The target is the bacterial macrolide export ATP-binding/permease protein MacB.

Target sequence: MDAYTPPVSTDTMLNIRGITRTYQSGATTLTALDRVTLSCRRGSWTAVMGPSGSGKSTLLNCAAGLDRPDTGQVFLDGQDIASFGEDALTTMRRTDIGFIFQRFNLVAALTAEQNVSLPLRLAGGARARSAGSVTAETLDILGLGDHLHHKPRELSGGQQQRVAVARALATRPRILFADEPTGALDSASARTVLQLLRQLVDRQAQTIMMVTHDPQAAAQADHVTFLRDGRIITTLSGADAGQIAATLAELETER

Starting minibinder: MTKREEVRFIIIQKFVEYYDAGISYEDFRENVKKFLILYYGAKVNEVIDEIIRESGIEEIFRRR

Predicted structure:
């Protein structure tokens, strides 16, 4: 047992400490994460990359409180969320984090306004009472002010992802998690969404943790961490897409 | 609308979207659970599997 745990820095928004996660598949045990340690500074964008099966989605899910690690700790702004009871976790997920899914994950029968307001209504209280005005303002800022009443099938993929970004931002979360946020988009739409995320970091000090396999997307982040076989291999800072692609290719060929 | 009715509504909407897009049952189930846990909490997992079973959704995917 560790007798001393250093204080969590006020500069750190997310602090993942030695998390391990295994899954049982028939007679086989798969170690998705093996003592992973990673921190994300307040107001920074960290991308996590790795080959298929490297554990990056599992890492994102554990960090967001969607999956519990078997061992280790996950601190969000100094609080160990791995120790939360389910009610506290549900509250944390509704108000303190935003989550962007690869396939937008909008509810098809709800309008853009209704999709974006969902986390506000579920949070209750003042957030629920202001849901309409917050939603309208957030969608207007994202260039969707004329699309409040449109359903997802009436929107382009890029517009749908901007609605999903609006939903993730509606509660003013401390951290934004993104799971392949441009993976279902054409290149022009992807560039628009990535520029939006970059502006959130630069102008609003939004903390972002993103998983992606796309070097162009990862190049927008401040730091790129590479994961292989459930372990962190290296981190690049300020890297361009070429350096990132080369590093990813080495990890895939060295399996 | 009750919480269970909301959850059922969301599951059916996502089923239609994923089925029409040719996405696997396993990916549909994983995605819908992740979405619902995010907003409604992990206790909904029991309800999700019950609703999927009652609706015959898995069988519909398997027959494709």
């Amino acid at each position: 047992m560790d007798a001393y745990t250093p204080p969590v820095s006020t500069d750190t928004m997310l602090n993942i400490r030695g998390i391990t996660r295994t899954y049982q598949s028939g007679a086989t045990t798969l170690t998705a994460l093996d003592r992973v340690t990673l921190s994300c500074r307040r107001g920074s964008w960290t991308a996590v990359m790795g080959p298929s099966g490297s554990g990056k989605s599992t890492l994102l899910n554990c960090a967001a409180g969607l999956d519990r690690p078997d061992t280790g700790q996950v601190f969000l702004d100094g609080q160990d969320i791995a120790s939360f009871g389910e009610d506290a976790l549900t509250t944390m997920r509704r108000t303190d984090i935003g989550f962007i899914f690869q396939r937008f994950n909008l509810v098809a029968a709800l309008t853009a306004e209704q999709n974006v307001s969902l986390p506000l209504r579920l949070a209750g209280g003042a957030r629920a009472r202001s849901a309409g005005s917050v939603t309208a303002e957030t969608l207007d800022i994202l260039g969707l002010g004329d699309h409040l009443h449109h359903k997802p099938r009436e929107l382009s993929g890029g517009q749908q992802q901007r609605v999903a970004v609006a939903r993730a931002l509606a509660t003013r979360p401390r951290i934004l998690f993104a799971d392949e946020p441009t993976g279902a988009l054409d290149s022009a739409s992807a560039r628009t969404v990535l520029q939006l995320l970059r502006q959130l970091v630069d102008r609003q000090a939004q903390t972002i943790m993103m998983v992606t396999h796309d070097p162009q997307a990862a190049a927008q982040a401040d730091h790129v961490t590479f994961l292989r076989d459930g372990r962190i291999i290296t981190t690049l800072s300020g890297a361009d897409a070429g350096q990132i692609a080369a590093t990813l290719a080495e990890l895939e060929t060295e399996r | 609308m009750t919480k269970r009715e909301e959850v059922r509504f969301i599951i059916i909407q996502k089923f239609v979207e994923y089925y029409d897009a040719g996405i696997s049952y396993e990916d549909f189930r994983e995605n819908v659970k992740k979405f619902l846990i995010l907003y409604y909490g992990a206790k909904v997992n029991e309800v999700i599997d019950e609703i999927i079973r009652e609706s015959g959704i898995e069988e519909i995917f398997r027959r494709r």

All structures and binding effects described here were inferred by computation, and none was observed in an experiment.

## Step 1: Position 31

Mutating asparagine 31 to glutamine left the binder's predicted grip on the target about the same. Both amides, on the binder's second helix, only grazed the target's Phe101 and Asn105, so the extra length added no real contact. The starting design remained the parent sequence.

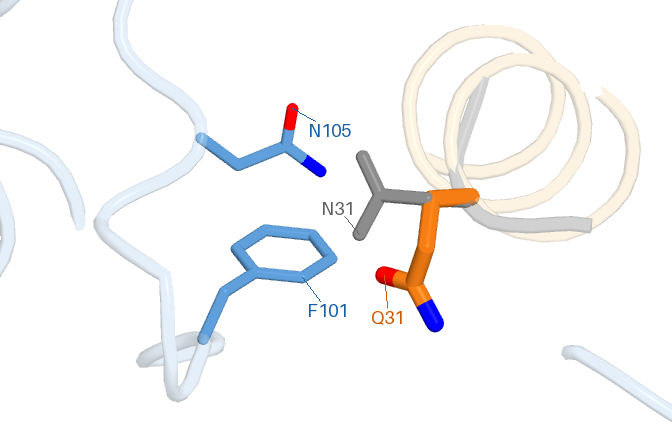
Asparagine 31 to glutamine near Phe101 and Asn105, with the old side chain in gray, the new one in orange and target residues in blue. Here and below, any dashes link polar atoms that lie close in one sampled model; some don't hold up in repeat predictions, and the text doesn't count them.

## Step 2: Position 34

With lysine 34 changed to valine, the complex was predicted to be less stable. This second-helix lysine had lain against the target's Leu66, Phe99 and Phe101 while hydrogen bonding to Asn61 and forming a salt bridge with Asp179. Valine kept only Phe101, probably because it lacks both the reach and the charge. The mutation was dropped.

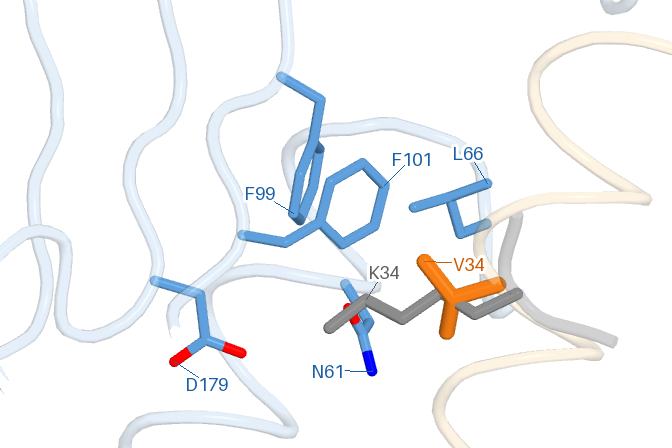
Lysine 34 to valine, with the target's Asn61, Leu66, Phe99, Phe101 and Asp179.

## Step 3: Positions 35 and 40

Once phenylalanine 35 to leucine and tyrosine 40 to isoleucine were introduced, the design became a weaker binder in the model. On the second helix, Phe35 had touched the target's Phe101, Asn105, Val107 and Leu118, whereas leucine reached only Phe101. Isoleucine preserved the tyrosine's contact with the target's Leu122. Thinner packing at 35 is a plausible cause, but the mutations were not separated, and neither was kept.

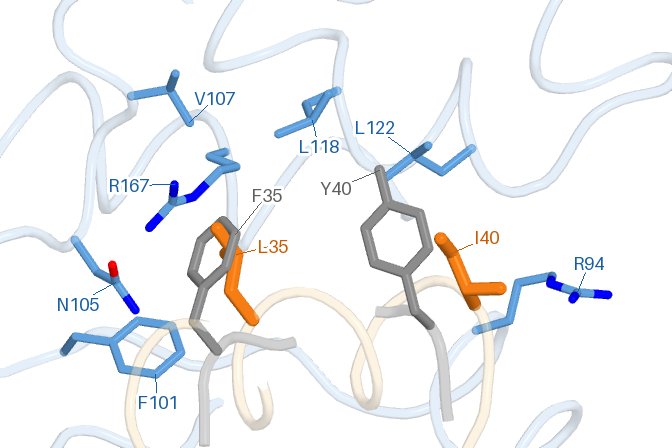
Phenylalanine 35 to leucine and tyrosine 40 to isoleucine, with the target's Phe101, Asn105, Val107, Leu118 and Leu122.

## Step 4: Position 41

The binder was changed from glycine 41 to histidine, and predicted binding suffered. Glycine, in the loop after the second helix, had only brushed the target's Thr90 and Arg93, while histidine rested against Thr90 and Arg94. The added contact does not explain the decline, though the turn may need glycine's backbone freedom. Glycine stayed.

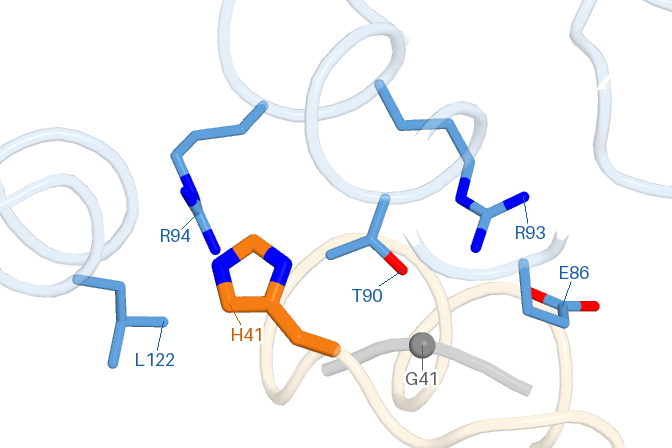
Histidine in place of glycine 41, near the target's Thr90, Arg93 and Arg94.

## Step 5: Position 17

Glutamate 17 to glutamine seemed, by prediction, to help binding. The glutamate, on the first helix, had hardly met the target's Leu106. Glutamine hydrogen bonded to that residue's backbone and settled against Phe104 and Ala108. A neutral side chain is easier to draw out of water than a charged one, which may suit this stretch of target loop. This design became the parent sequence.

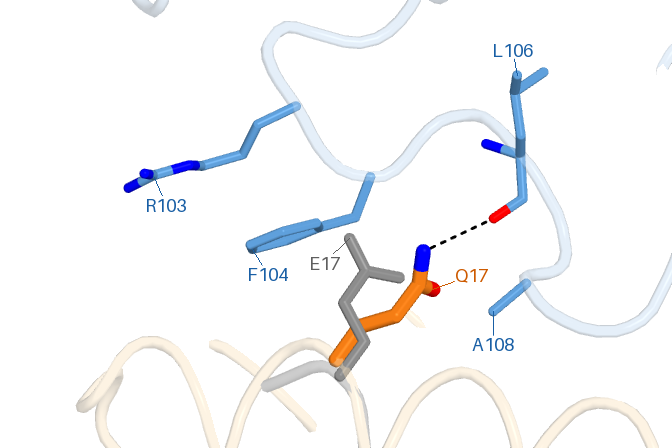
Glutamate 17 to glutamine, beside the target's Phe104, Leu106 and Ala108.

## Step 6: Positions 13 and 39

The model indicated that glutamine 13 to methionine, together with tyrosine 39 to tryptophan, greatly weakened the interface. The binder could no longer be placed reliably, so the new contacts are unknown.

In the parent sequence, Gln13 on the first helix touched the target's Val107 and Ala109 and hydrogen bonded to the Ala109 backbone. Tyr39 on the second helix lay against the target's Pro119 and Arg167, hydrogen bonding to Arg167 and, through backbone, to Arg94. Losing either the amide or the hydroxyl could have been costly, as could tryptophan's bulk. Both mutations were discarded.

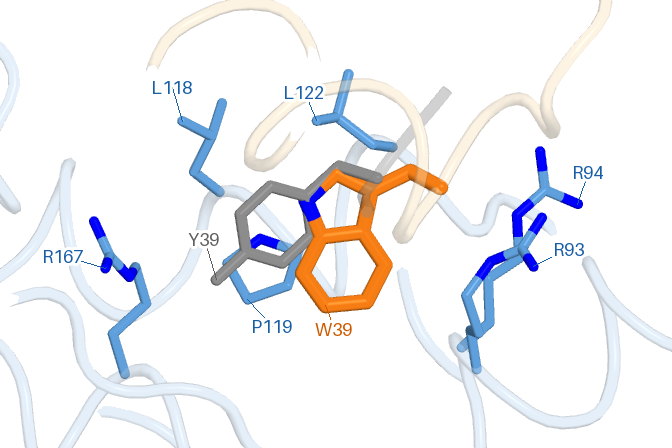
Position 39 in the tyrosine to tryptophan mutation, with the target's Arg94, Pro119, Leu122 and Arg167.

## Step 7: Position 40

Grafting tyrosine 40 to aspartate onto the parent sequence sharply loosened its predicted grip. Aspartate still touched the target's Leu122 and gained a backbone hydrogen bond to Arg94, but a charge probably makes a poor neighbor for leucine. Farther away, the binder's Gln13 and Lys14 lost hydrogen bonds to the target's backbone, suggesting a shifted fit. Tyrosine was retained.

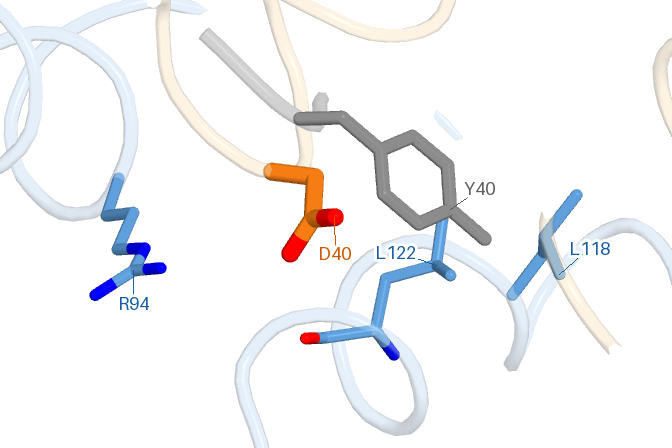
Tyrosine 40 to aspartate, with the target's Arg94, Leu118 and Leu122.

## Step 8: Position 47

With valine 47 changed to isoleucine, the complex was expected to be about as stable as before. Neither side chain, on the third helix, made lasting contact with the target, and the swap added only a little hydrophobic bulk. It was not carried forward.

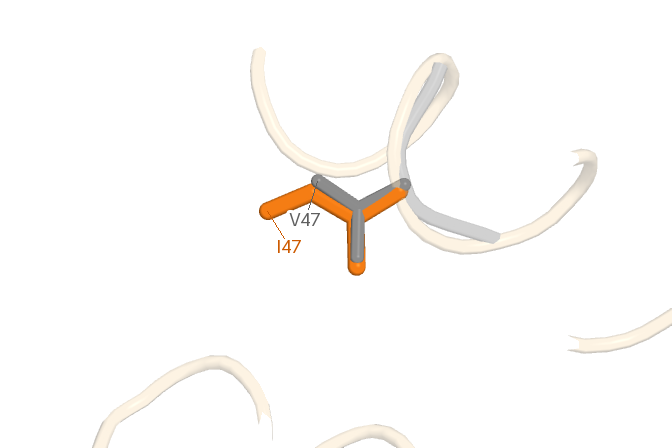
Valine 47 to isoleucine, with no target residue near enough to draw.

## Step 9: Position 21

Once alanine 21 was mutated to tyrosine, the design became a much weaker binder by prediction. The first-helix alanine had sat against the target's Phe104, while tyrosine merely skimmed Arg103. The binder's Lys14 and Gln17 also lost their hold on Phe104. A large ring may not have fitted where a methyl group did, and alanine was kept.

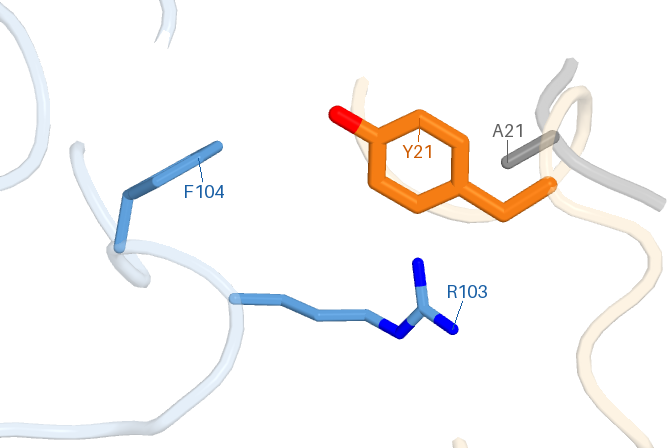
Alanine 21 to tyrosine, near the target's Arg103 and Phe104.

## Step 10: Position 21 again

Changing alanine 21 to glutamate impaired computed binding. Glutamate formed a salt bridge with the target's Arg103, but the Phe104 contacts again disappeared, along with the hydrogen bond from the binder's Gln17 to the target's Leu106. Both replacements suggest that a small side chain suited this spot, even with an opposite charge within reach. The parent sequence stood.

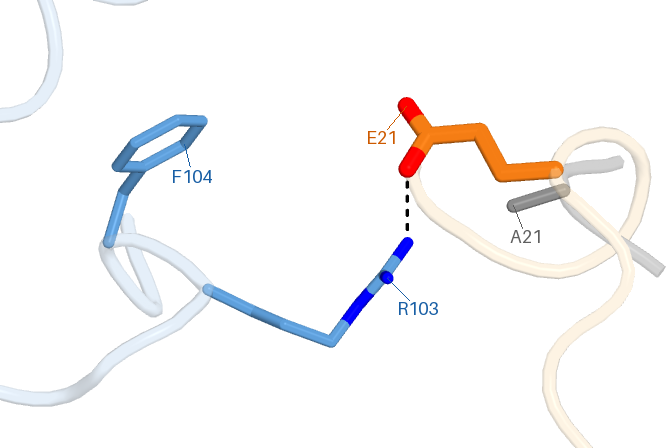
Alanine 21 to glutamate, near the target's Arg103 and Phe104.

## Step 11: Position 14

Lysine 14 to phenylalanine appeared to help binding in the model. From the first helix, lysine had hydrogen bonded to the backbone of the target's Phe104 and Asn105. Phenylalanine gave that up and leaned against Asn105.

The neighbors rearranged too. The binder's Tyr18 traded contact with the target's Phe104 for Arg103, and both it and the binder's Asn31 gained hydrogen bonds to the target's Asn105. The ring may have helped by encouraging this arrangement, and the design became the parent sequence.

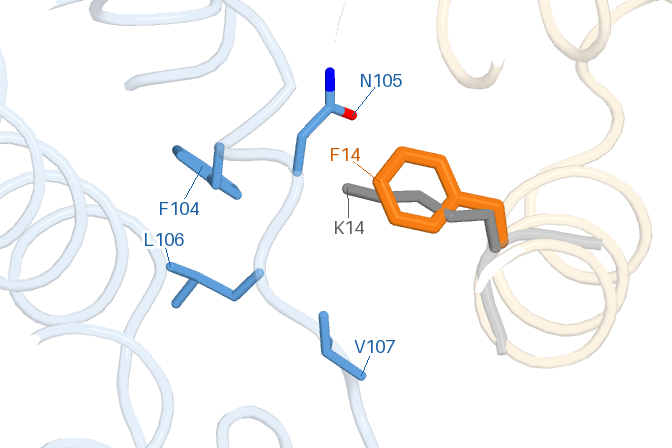
Lysine 14 to phenylalanine, with the target's Phe104, Asn105, Leu106 and Val107.

## Step 12: Positions 17 and 35

According to the model, glutamine 17 to leucine with phenylalanine 35 to tryptophan severely weakened the interface. Leucine lost the glutamine's hydrogen bond to the target's Leu106 backbone and its contact with Ala108. Tryptophan kept the phenylalanine's partners and added a hydrogen bond to the target's Asn105 backbone, but the binder's Asn31 lost its own bond to Asn105. Either a disengaged leucine or a crowding tryptophan could be responsible. Neither was adopted.

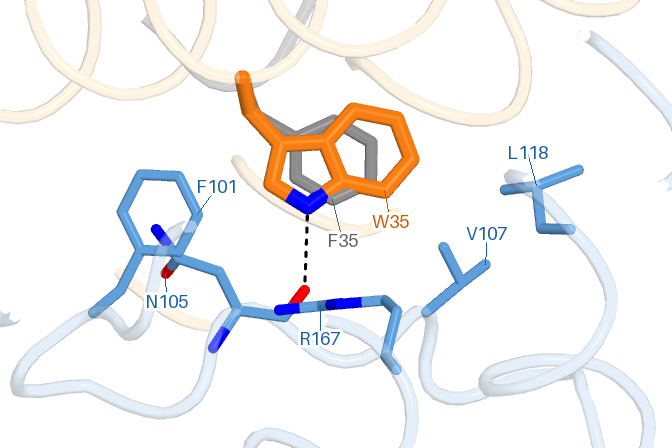
Phenylalanine 35 to tryptophan, among the target's Phe101, Asn105, Val107 and Leu118.

## Step 13: Position 3

Putting lysine 3 to valine into the parent sequence left its predicted grip essentially unchanged. Neither residue, at the start of the first helix, consistently touched the target, which probably explains why the charge mattered little. Lysine stayed.

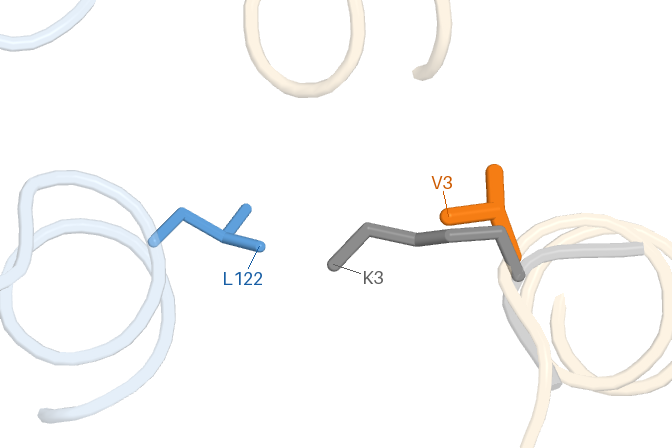
Lysine 3 to valine, with the target's Leu122.

## Step 14: Positions 17 and 31

With glutamine 17 changed to threonine and asparagine 31 to glutamine, the complex was predicted to be more stable. Threonine gave up the hydrogen bond to the target's Leu106 and only grazed Ala108, so that bond was apparently dispensable. Gln31 maintained the hydrogen bond to the target's Asn105, and the binder's Phe9 regained a contact with the target's Leu110 that had been lost in step 11.

These contacts do not clearly explain the gain. Glutamine 31 had been neutral in step 1, but its surroundings had since changed, so neither mutation can take sole credit. Both entered the parent sequence.

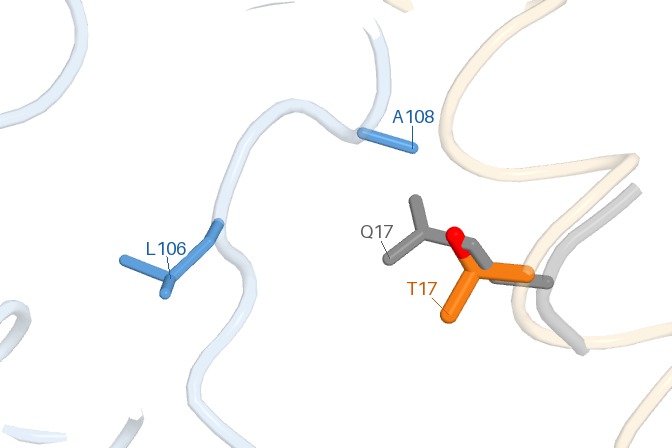
Glutamine 17 to threonine, beside the target's Leu106 and Ala108.

## Step 15: Position 37

Once isoleucine 37 was mutated to threonine, the modelled binder was neither noticeably tighter nor weaker. Both second-helix residues touched the target's Leu66 and hydrogen bonded to Arg93 through their own backbone. That bond needs no particular side chain, and threonine's similar branching probably sufficed for the packing. Isoleucine remained.

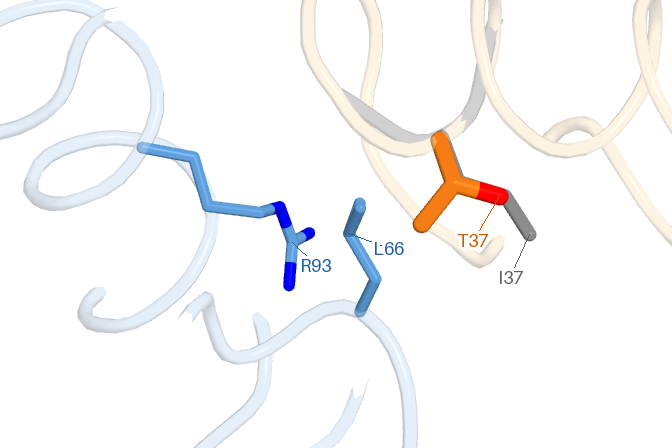
Isoleucine 37 to threonine, with the target's Leu66 and Arg93.

## Step 16: Positions 13 and 17

The binder was changed from glutamine 13 to tryptophan and from threonine 17 to asparagine, and predicted binding fell steeply. No dependable bound arrangement emerged. Tryptophan may have been too bulky to replace Gln13 against the target's Val107 and Ala109, while Thr17 had had little contact to lose. This echoed step 6, but Gln13 was never mutated alone, so its importance remains an inference. Both mutations were dropped.

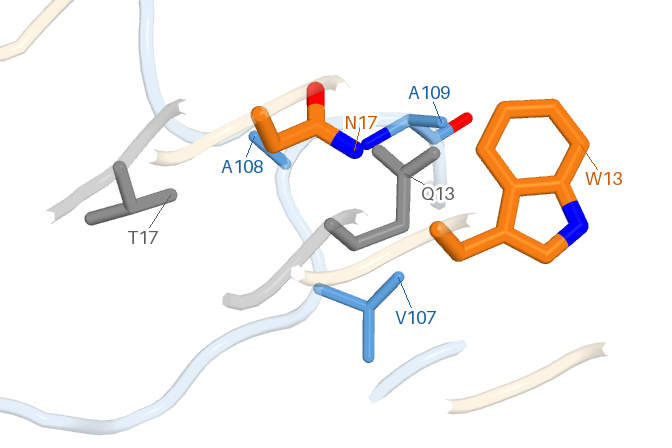
Positions 13 and 17 in the glutamine to tryptophan and threonine to asparagine mutations, with the target's Val107, Ala108 and Ala109.

## What the target wants

The best design came from step 14 and differed from the start by lysine 14 to phenylalanine, glutamate 17 to threonine and asparagine 31 to glutamine. Its predicted binding was far better than the starting design's, and its interface was modelled with confidence.

Final sequence: MTKREEVRFIIIQFFVTYYDAGISYEDFREQVKKFLILYYGAKVNEVIDEIIRESGIEEIFRRR

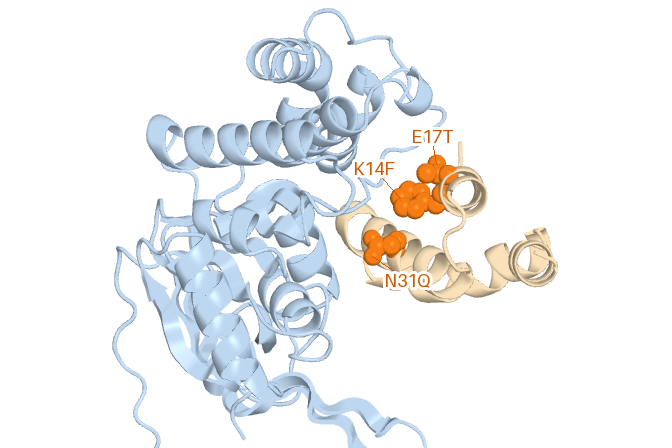
The final complex, with the target in pale blue, the binder in pale orange and the side chains that differ from the start as orange spheres.

On the binder's second helix, the predictions favored a long, positive Lys34 reaching the target's Asp179, beside a hydrophobic core of Phe35 and Leu38 around the target's Phe101. Leu38 was never varied, but it also touched the target's Leu66, Arg93, Ile97 and Phe99. Tyr39 offered a ring and a hydrogen bond to the target's Arg167, and Tyr40 covered the target's Leu122. Position 37 accepted either branched side chain tried.

Along the target's loop from Arg103 to Leu110, the predictions favored an aromatic ring at binder position 14, with Tyr18 and an amide at 31 hydrogen bonding to the target's Asn105. The best design also had a small, neutral threonine at 17, Gln13 bonded to the target's backbone, and Phe9 against the target's Val107, Ala109 and Leu110.

The predictions argued against shortening Lys34, putting a negative charge at 40, or enlarging Ala21 or Gly41. More tentatively, since those mutations came in pairs, they discouraged replacing Gln13, Phe35 or Tyr39. A new salt bridge or hydrogen bond was not enough in the designs that gained one while disturbing the surrounding fit.